# Substitutions in a nanobody designed against a 5'-deoxynucleotidase

The target is a 5'-deoxynucleotidase from Alphaproteobacteria.

Target sequence: MPSETEASALLTFFTQAGALKDTLRSARTATGRVESVAEHSWRLAVMALVLAPTEPGLDLTRVLQLCLIHDLGEALGGDVPAPAQTTDPDRKARERQDVRSVVAALPPAQRDALIAAYDEADAGTTPEARFVKALDKLETCLQHVEGAQVPDFDFAFNLSYGRAATDAVPTIAALRRPVDDRTRARSASARASEPSTA

Starting nanobody, numbered sequentially along the chain: QVQLVESGGGLVQAGGSLRLSCAASGYTSSIFAMGWFRQAPGKEREGVAAMRVAYGITLYADSVKGRFTISRDKGKNTVYLQMDSLKPEDTATYYCAARTSKIRDAPYDHWGQGTQVTVSS

The predicted pose of the binder on its target:
């Protein structure tokens, strides 16, 4: 039975994790609602549940843990506009600090376990973390082709987005090919709608 | 539209305390996060502390952790920055800011006028 203090700490953390439901991503659902981080993480875990058993030697429990927590720091939503996602080394330190803030209320053992899982997902060096990174990129590309049109969205960028990560996992690379076909079709439709110039 | 008004700045001796206030008015139900930023002369503006308003989640810069506390009044649209154990390097203009977009990594889009904090040795 948790003590009153432990119960309060747990409920504080659960409330903070719930903020991911109100942290929005750039993609839309099929009916036009803006996708939340929580929905992304949930579908990522569903995809992992189906696909991870097809990869020899993966720890399914760890894969699912990484899926669920990889964006936990997004509960804060950032306090400074980030440049493009790929090159700011201080951005990773800020993301990790956000995770530490979200888990701060938890008892030390539970807090340290979530930080370790975040660090594994972020580093991307274990087989489980590499699988999750690949699947995360696939899930993102899939969401953009399924979703209602986002104004001025650059579908052609998604043809290169995360390719190294998805190519590293053969099953995910195979699934990426038909997703990329749909990305090409969406990109072609967007170009056909542009005013022509002489 | 959201308006932000800071108060509470001033001159204080090293080791002392100040409490900054930021009153938000206008369309405050749209506020996703509120935060405190500071800018010393010749330096870039930096984040000091922030709060996800609906959830009470707080974030602090490492340089102020353990010394500064962001808080809010329940039922009011006022956010505070309690600054304890002040050091000369905390000298800066302090700005209250609000962020109204739920899109992750969106910028803080409303800013107060700033209030000066000077910490003498």
């Amino acid at each position: 039975m948790p003590s009153e203090t432990e119960a309060s700490a747990l409920l504080t953390f659960f409330t903070q994790a719930g903020a991911l439901k109100d942290t929005l991503r750039s993609a839309r659902t099929a009916t036009g609602r803006v996708e939340s981080v929580a929905e992304h993480s949930w579908r990522l875990a569903v995809m992992a549940l189906v696909l991870a058993p097809t990869e020899p030697g993966l720890d399914l429990t760890r894969v699912l843990q990484l899926c669920l927590i990889h964006d936990l720091g997004e509960a804060l939503g950032g306090d400074v506009p980030a440049p493009a996602q790929t090159t700011d080394p201080d951005r990773k330190a800020r993301e990790r600090q956000d995770v530490r803030s979200v888990v701060a209320a938890l008892p030390p053992a539970q807090r340290d376990a979530l930080i370790a899982a975040y660090d594994e997902a972020d580093a991307g060096t274990t087989p489980e973390a590499r699988f999750v990174k690949a699947l995360d990129k696939l899930e993102t590309c899939l969401q953009h082709v399924e979703g209602a049109q986002v104004p001025d969205f650059d579908f052609a960028f998604n043809l290169s987005y995360g390719r190294a990560a998805t190519d590293a996992v053969p099953t995910i690379a195979a699934l990426r090919r038909p997703v990329d076909d749909r990305t090409r079709a969406r990109s072609a439709s967007a170009r056909a709608s542009e005013p022509s110039t002489a | 539209q959201v308006q932000l008004v800071e108060s509470g700045g001033g001159l204080v001796q090293a080791g002392g305390s100040l409490r900054l206030s930021c009153a938000a008015s206008g369309y405050t139900s749209s506020i996703f996060a509120m935060g405190w930023f500071r800018q010393a002369p010749g330096k870039e503006r930096e984040g000091v502390a922030a709060m996800r308003v609906a959830y009470g989640i707080t974030l602090y810069a490492d340089s102020v952790k353990g010394r500064f506390t962001i808080s809010r009044d329940k039922g009011k649209n006022t956010v505070y920055l309690q600054m304890d154990s002040l050091k000369p390097e905390d000298t800066a203009t302090y700005y209250c800011a609000a962020r109204t977009s739920k899109i992750r990594d969106a910028p803080y889009d409303h800013w107060g006028q700033g209030t000066q904090v000077t910490v003498s040795s």

All structures and binding outcomes described here are computed predictions, and none has been tested by experiment.

(1) The first variant carries D105N in CDR3, where the binder's aspartate forms a salt bridge with target R91, shares a backbone hydrogen bond with G77 and lies near the like-charged E74. Swapped into the starting design, D105N does not appreciably alter predicted binding. Asparagine keeps the backbone bond, and relief of the repulsion may offset the lost salt bridge. The starting design remains the parent, the best design so far.

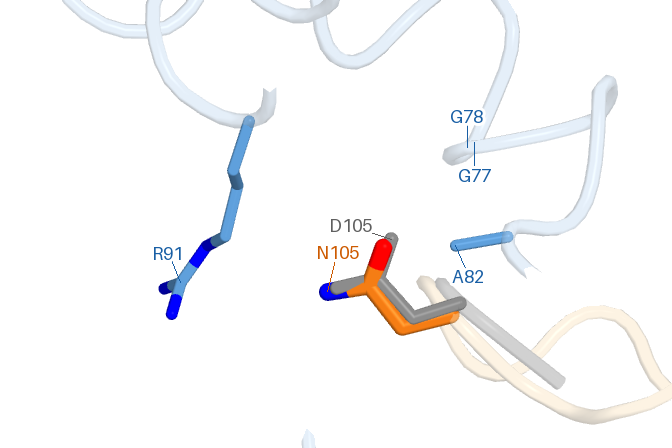
Close-up of D105N, with the old side chain in gray, the new one in orange and target G77, G78, A82 and R91 in blue. Only one of the repeated predictions is pictured each time, with dashes for its possible hydrogen bonds; the discussion ignores those that don't recur across predictions.

(2) F32R replaces a CDR1 residue that grazes target D22, T23 and L76, while I57L alters a CDR2 residue resting against target Q16, A75 and L76. The sequence containing both is predicted to bind far more loosely and is discarded. It yields no reliable model of the complex, so the contacts cannot show whether the new charge or the altered branching is responsible.

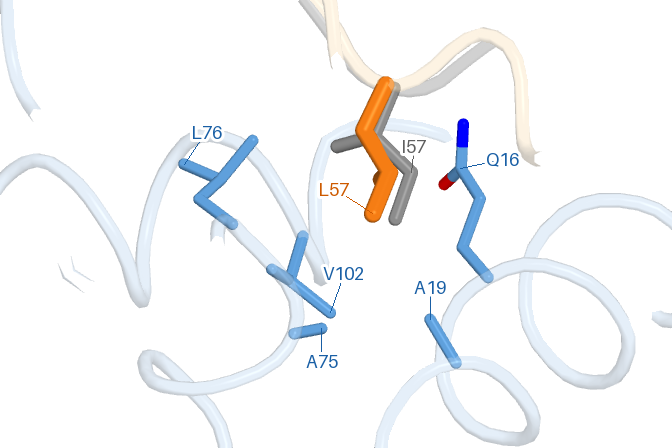
I57L with target Q16, A19, A75, L76 and V102.

(3) Y55E is paired with D105S. The binder's Y55, in CDR2, covers target T15, G18 and A19 and hydrogen-bonds to D22, while its D105 pairs with target R91. With these substitutions, predicted affinity falls sharply, and the parent stands. No dependable binding mode emerges. Glutamate plausibly sacrifices aromatic packing and repels target D22, although its effect is not isolated.

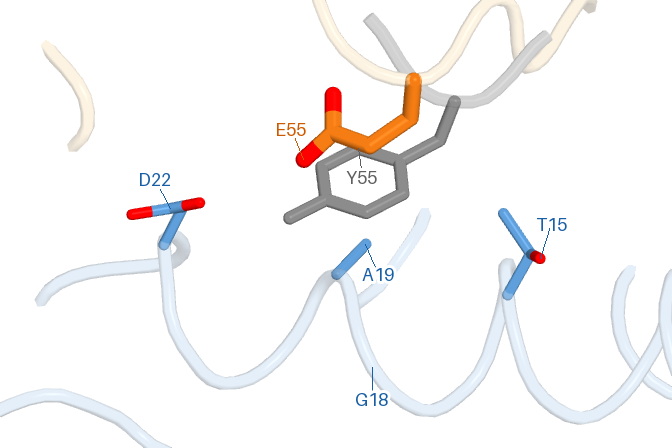
Y55E with target T15, G18, A19 and D22.

(4) This variant combines A50G, Y55N, R99K and R104H. In the binder, A50 has no persistent contact, Y55 covers the target helix around A19, R99 bonds to the backbone of target G77, and R104 bonds to that of target L24 and forms a salt bridge with E74. Introduced into the parent, the set severely impairs predicted binding and is dropped. The binder cannot be placed with confidence, and no single substitution can be blamed.

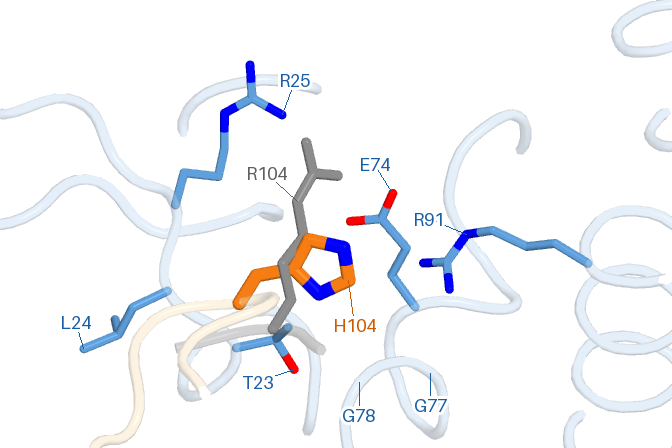
R104H with target residues including L24, R25 and E74.

(5) Y55M alone replaces the tyrosine lying across target T15, G18, A19 and D22. The resulting sequence is predicted to bind much more loosely, so tyrosine stays. No trustworthy complex is obtained, which suggests that hydrophobicity is insufficient here and that the flat ring, its hydrogen bond to target D22, or both are needed.

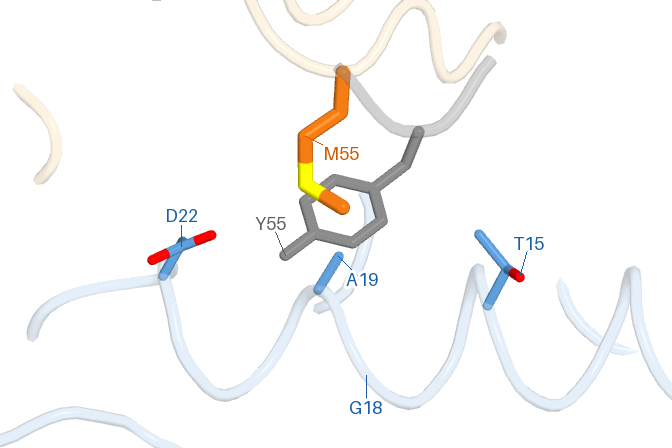
Y55M with target T15, G18, A19 and D22.

(6) A50R and L59H both fall in CDR2, where A50 makes no lasting contact and L59 rests on target L76, D79 and Q97. The binder is modified through this pair, and its predicted affinity rises. R50 now lies against target L76 and D79, bonds to the G77 backbone and forms a salt bridge with D98. H59 stays against target L76 and adds a hydrogen bond to Q97. These polar contacts appear to outweigh the loss of those between binder R99 and target G77. The variant becomes the parent.

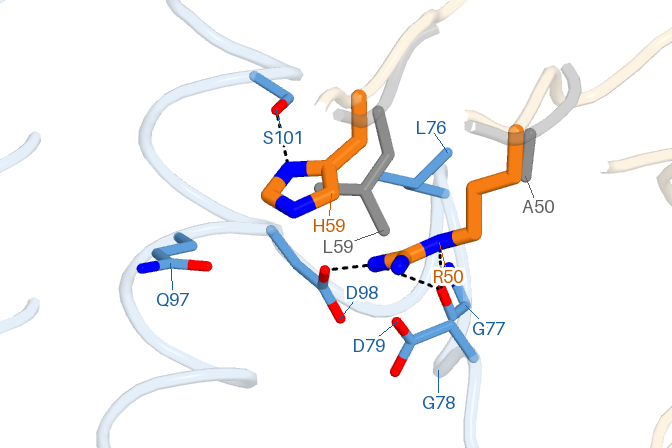
L59H and A50R with target residues including L76, G77, D79, Q97 and D98.

(7) R50A removes the arginine that engages target G77 and D98, and D105N replaces an aspartate now bonded to target Q85 and R91. Swapped into the parent, the pair impairs predicted binding and is not kept. A50 only brushes target D79, while N105 makes a backbone bond with target G77. Since D105N alone was neutral earlier, the missing arginine is the likelier cause.

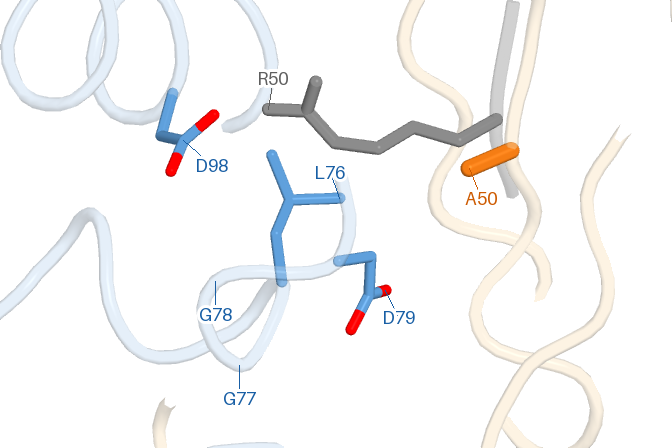
R50A with target L76, G77, G78, D79 and D98.

(8) F32L changes a ring that now touches target T23, and R50H changes the partner of target D98. The sequence containing them is predicted to bind far more loosely, leaving the parent in place. No bound arrangement is reliably modelled. Histidine, shorter and mostly neutral, probably cannot reproduce the salt bridge, though F32L may contribute.

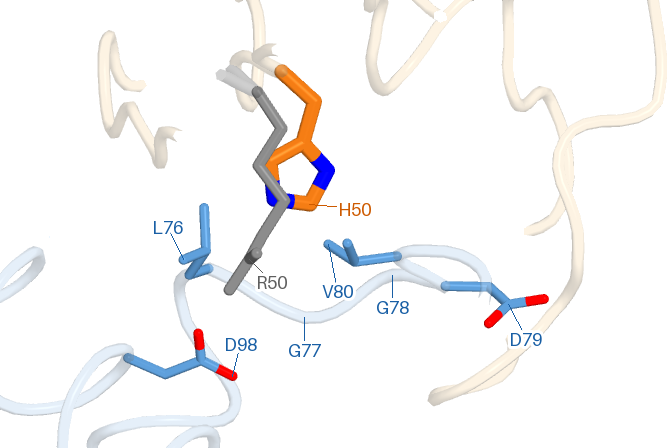
R50H with target residues including L76, G77, D79 and D98.

(9) R50I, I57V, H59L and I103Y are made together. The old residues respectively pair with target D98, fit among Q16, L76 and V102, bond to Q97 and touch L24. So modified, the binder loses much of its predicted affinity, and the set is rejected. I50 and L59 contact only target V80, V57 loses target A75, S101 and V102, and Y103 spreads over target L24, R25 and V34. The weakened CDR2 contacts are a plausible cause.

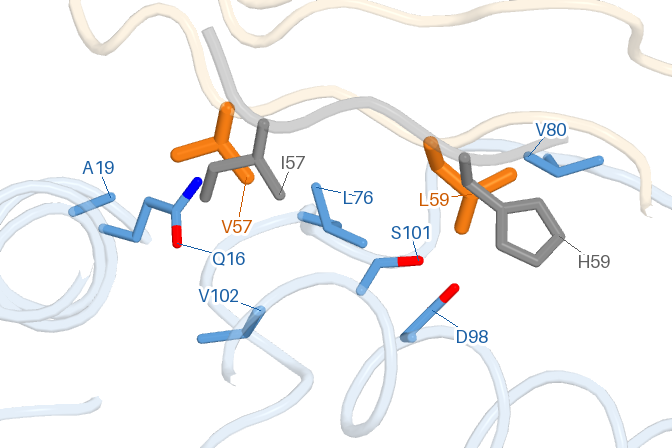
I57V and H59L with target residues including Q16, L76, V80 and V102.

(10) K102D reverses the charge of a CDR3 residue that leans on target L24 and shares a backbone hydrogen bond with it. Placed in the parent, it leaves predicted binding about the same and is not adopted. Aspartate keeps both contacts, suggesting that the main chain matters more here than the charge.

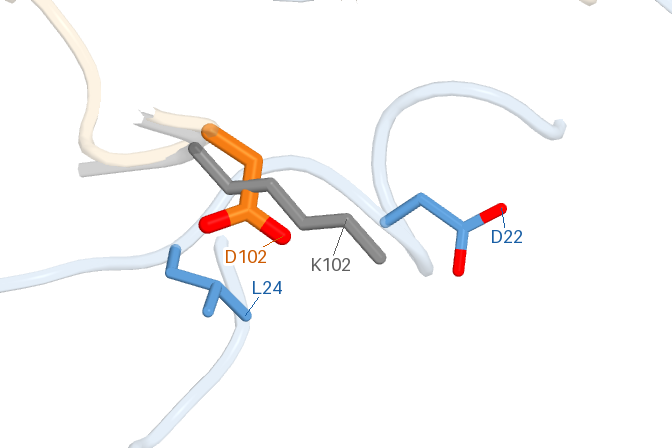
K102D with target D22 and L24.

(11) K102S puts a small polar residue in place of the same lysine beside target L24. This sequence is predicted to bind with essentially unchanged tightness, and lysine is retained. Serine also preserves the packing and backbone bond, supporting the same inference.

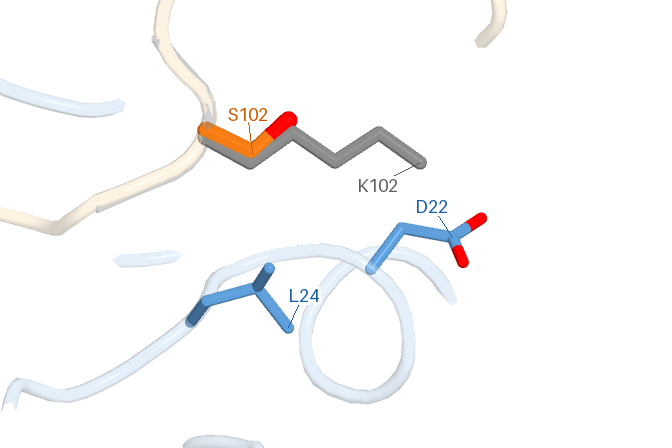
K102S with target D22 and L24.

(12) I103L alters the next CDR3 residue, which also sits against target L24. Through this substitution, predicted affinity rises. Leucine touches the same residue, so the contacts do not explain the gain, although its different branching may fit better. I103L is carried forward.

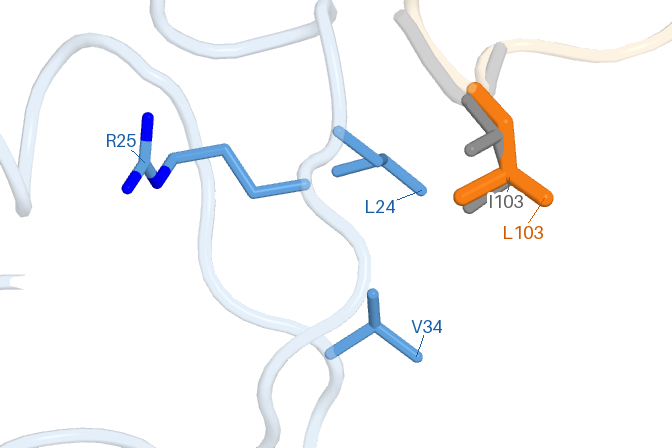
I103L with target L24, R25 and V34.

(13) A106S adds a hydroxyl at a CDR3 position with no consistent target contact. Swapped into the parent, it makes little difference to predicted binding and is set aside. Serine likewise finds no stable partner, which probably accounts for the result.

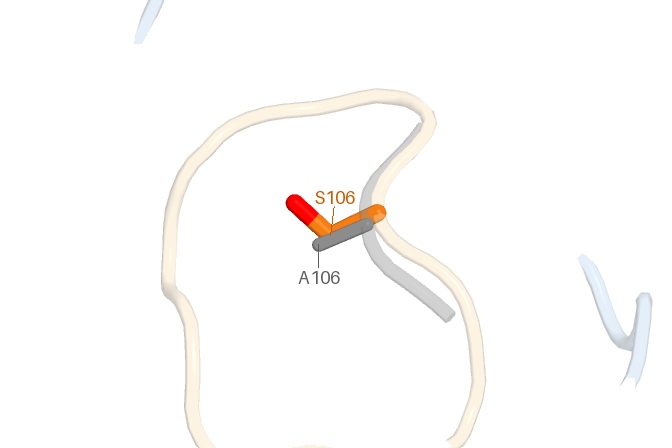
A106S, with no target residue near enough to be drawn.

(14) This variant combines F32I, T58I, D105N and A106S. In the parent, F32 skims target D22, T23, L76 and G77, the T58 backbone bonds to target S101, and D105 and A106 have no regular partners. The sequence containing all four is predicted to bind far more tightly and becomes the parent. I32 makes no sustained contact, I58 keeps the backbone bond, N105 grazes target D79, and S106 forms a backbone-to-backbone bond with D79. The backbones of binder Y55 and G56 also gain bonds to target Q16. The loops may be seated better, but no substitution can be credited alone, and D105N and A106S were each neutral in earlier parents.

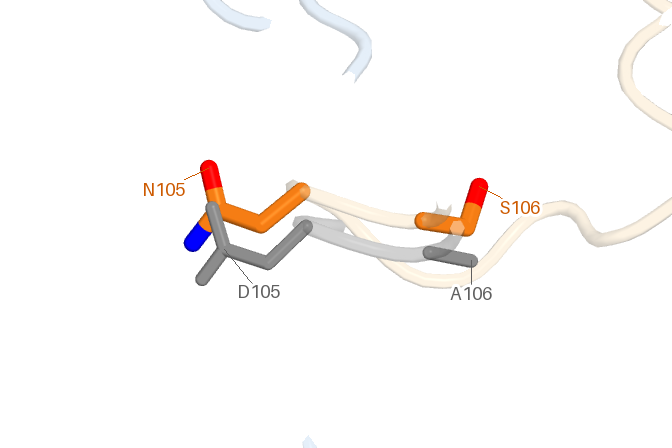
D105N and A106S, with no target residue near enough to be drawn.

(15) R50A is combined with K102Q. The binder's R50 engages target G77 and D98, while its K102 contacts target L24 and, in this parent, forms a salt bridge with D22. With this modification, predicted affinity falls steeply, and the parent is kept. A50 loses hold of the target, whereas Q102 retains target L24 and trades the salt bridge for a bond to the D22 backbone. Binder I58 and S106 also lose their backbone bonds. Given the earlier tolerance at position 102, removal of the arginine is the more probable cause.

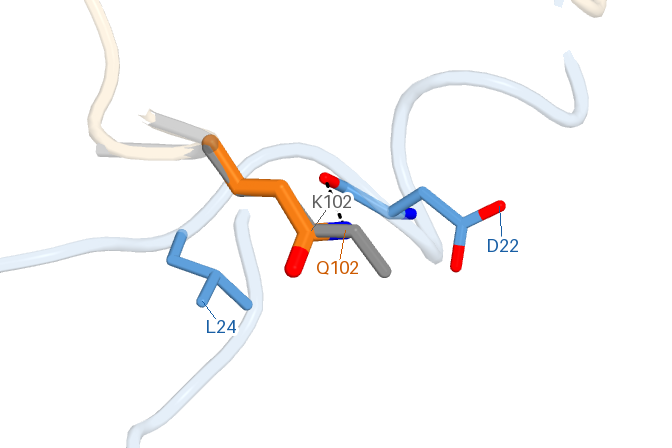
K102Q with target D22 and L24.

The best design overall is variant 14, which carries F32I, A50R, T58I, L59H, I103L, D105N and A106S and is predicted to bind far better than the start.

Final sequence: QVQLVESGGGLVQAGGSLRLSCAASGYTSSIIAMGWFRQAPGKEREGVARMRVAYGIIHYADSVKGRFTISRDKGKNTVYLQMDSLKPEDTATYYCAARTSKLRNSPYDHWGQGTQVTVSS

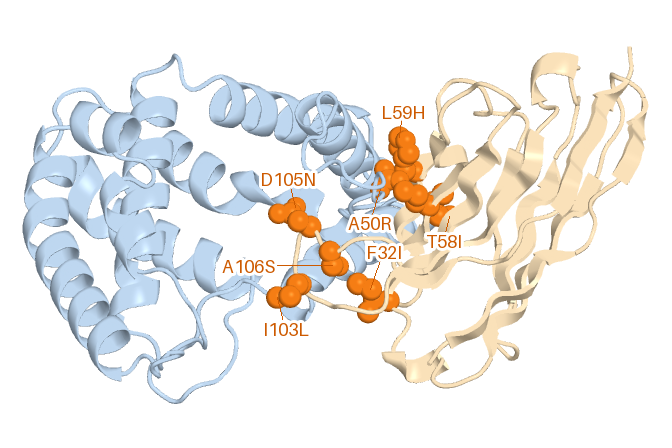
The final complex, with the target in pale blue, the binder in pale orange and side chains that differ from the start as orange spheres.

Against this target, the predictions favor a CDR2 with tyrosine at 55, covering the target helix from T15 to D22, and arginine at 50, reaching target G77 and D98. They are accompanied by isoleucine at 57 against target L76 and V102, histidine at 59 bonded to target Q97, and arginine at 52 bonded to target T23, although none of these three is tested alone. In CDR3, the favored design has leucine at 103 on target L24, arginine at 104 paired with target D71 and E74, and backbone hydrogen bonds to target L24 and D79. Binder position 102 tolerates acidic or small polar side chains. The predictions argue against replacing Y55, even with hydrophobic methionine, and against giving up R50, since every variant that does so fares worse, albeit always alongside other substitutions.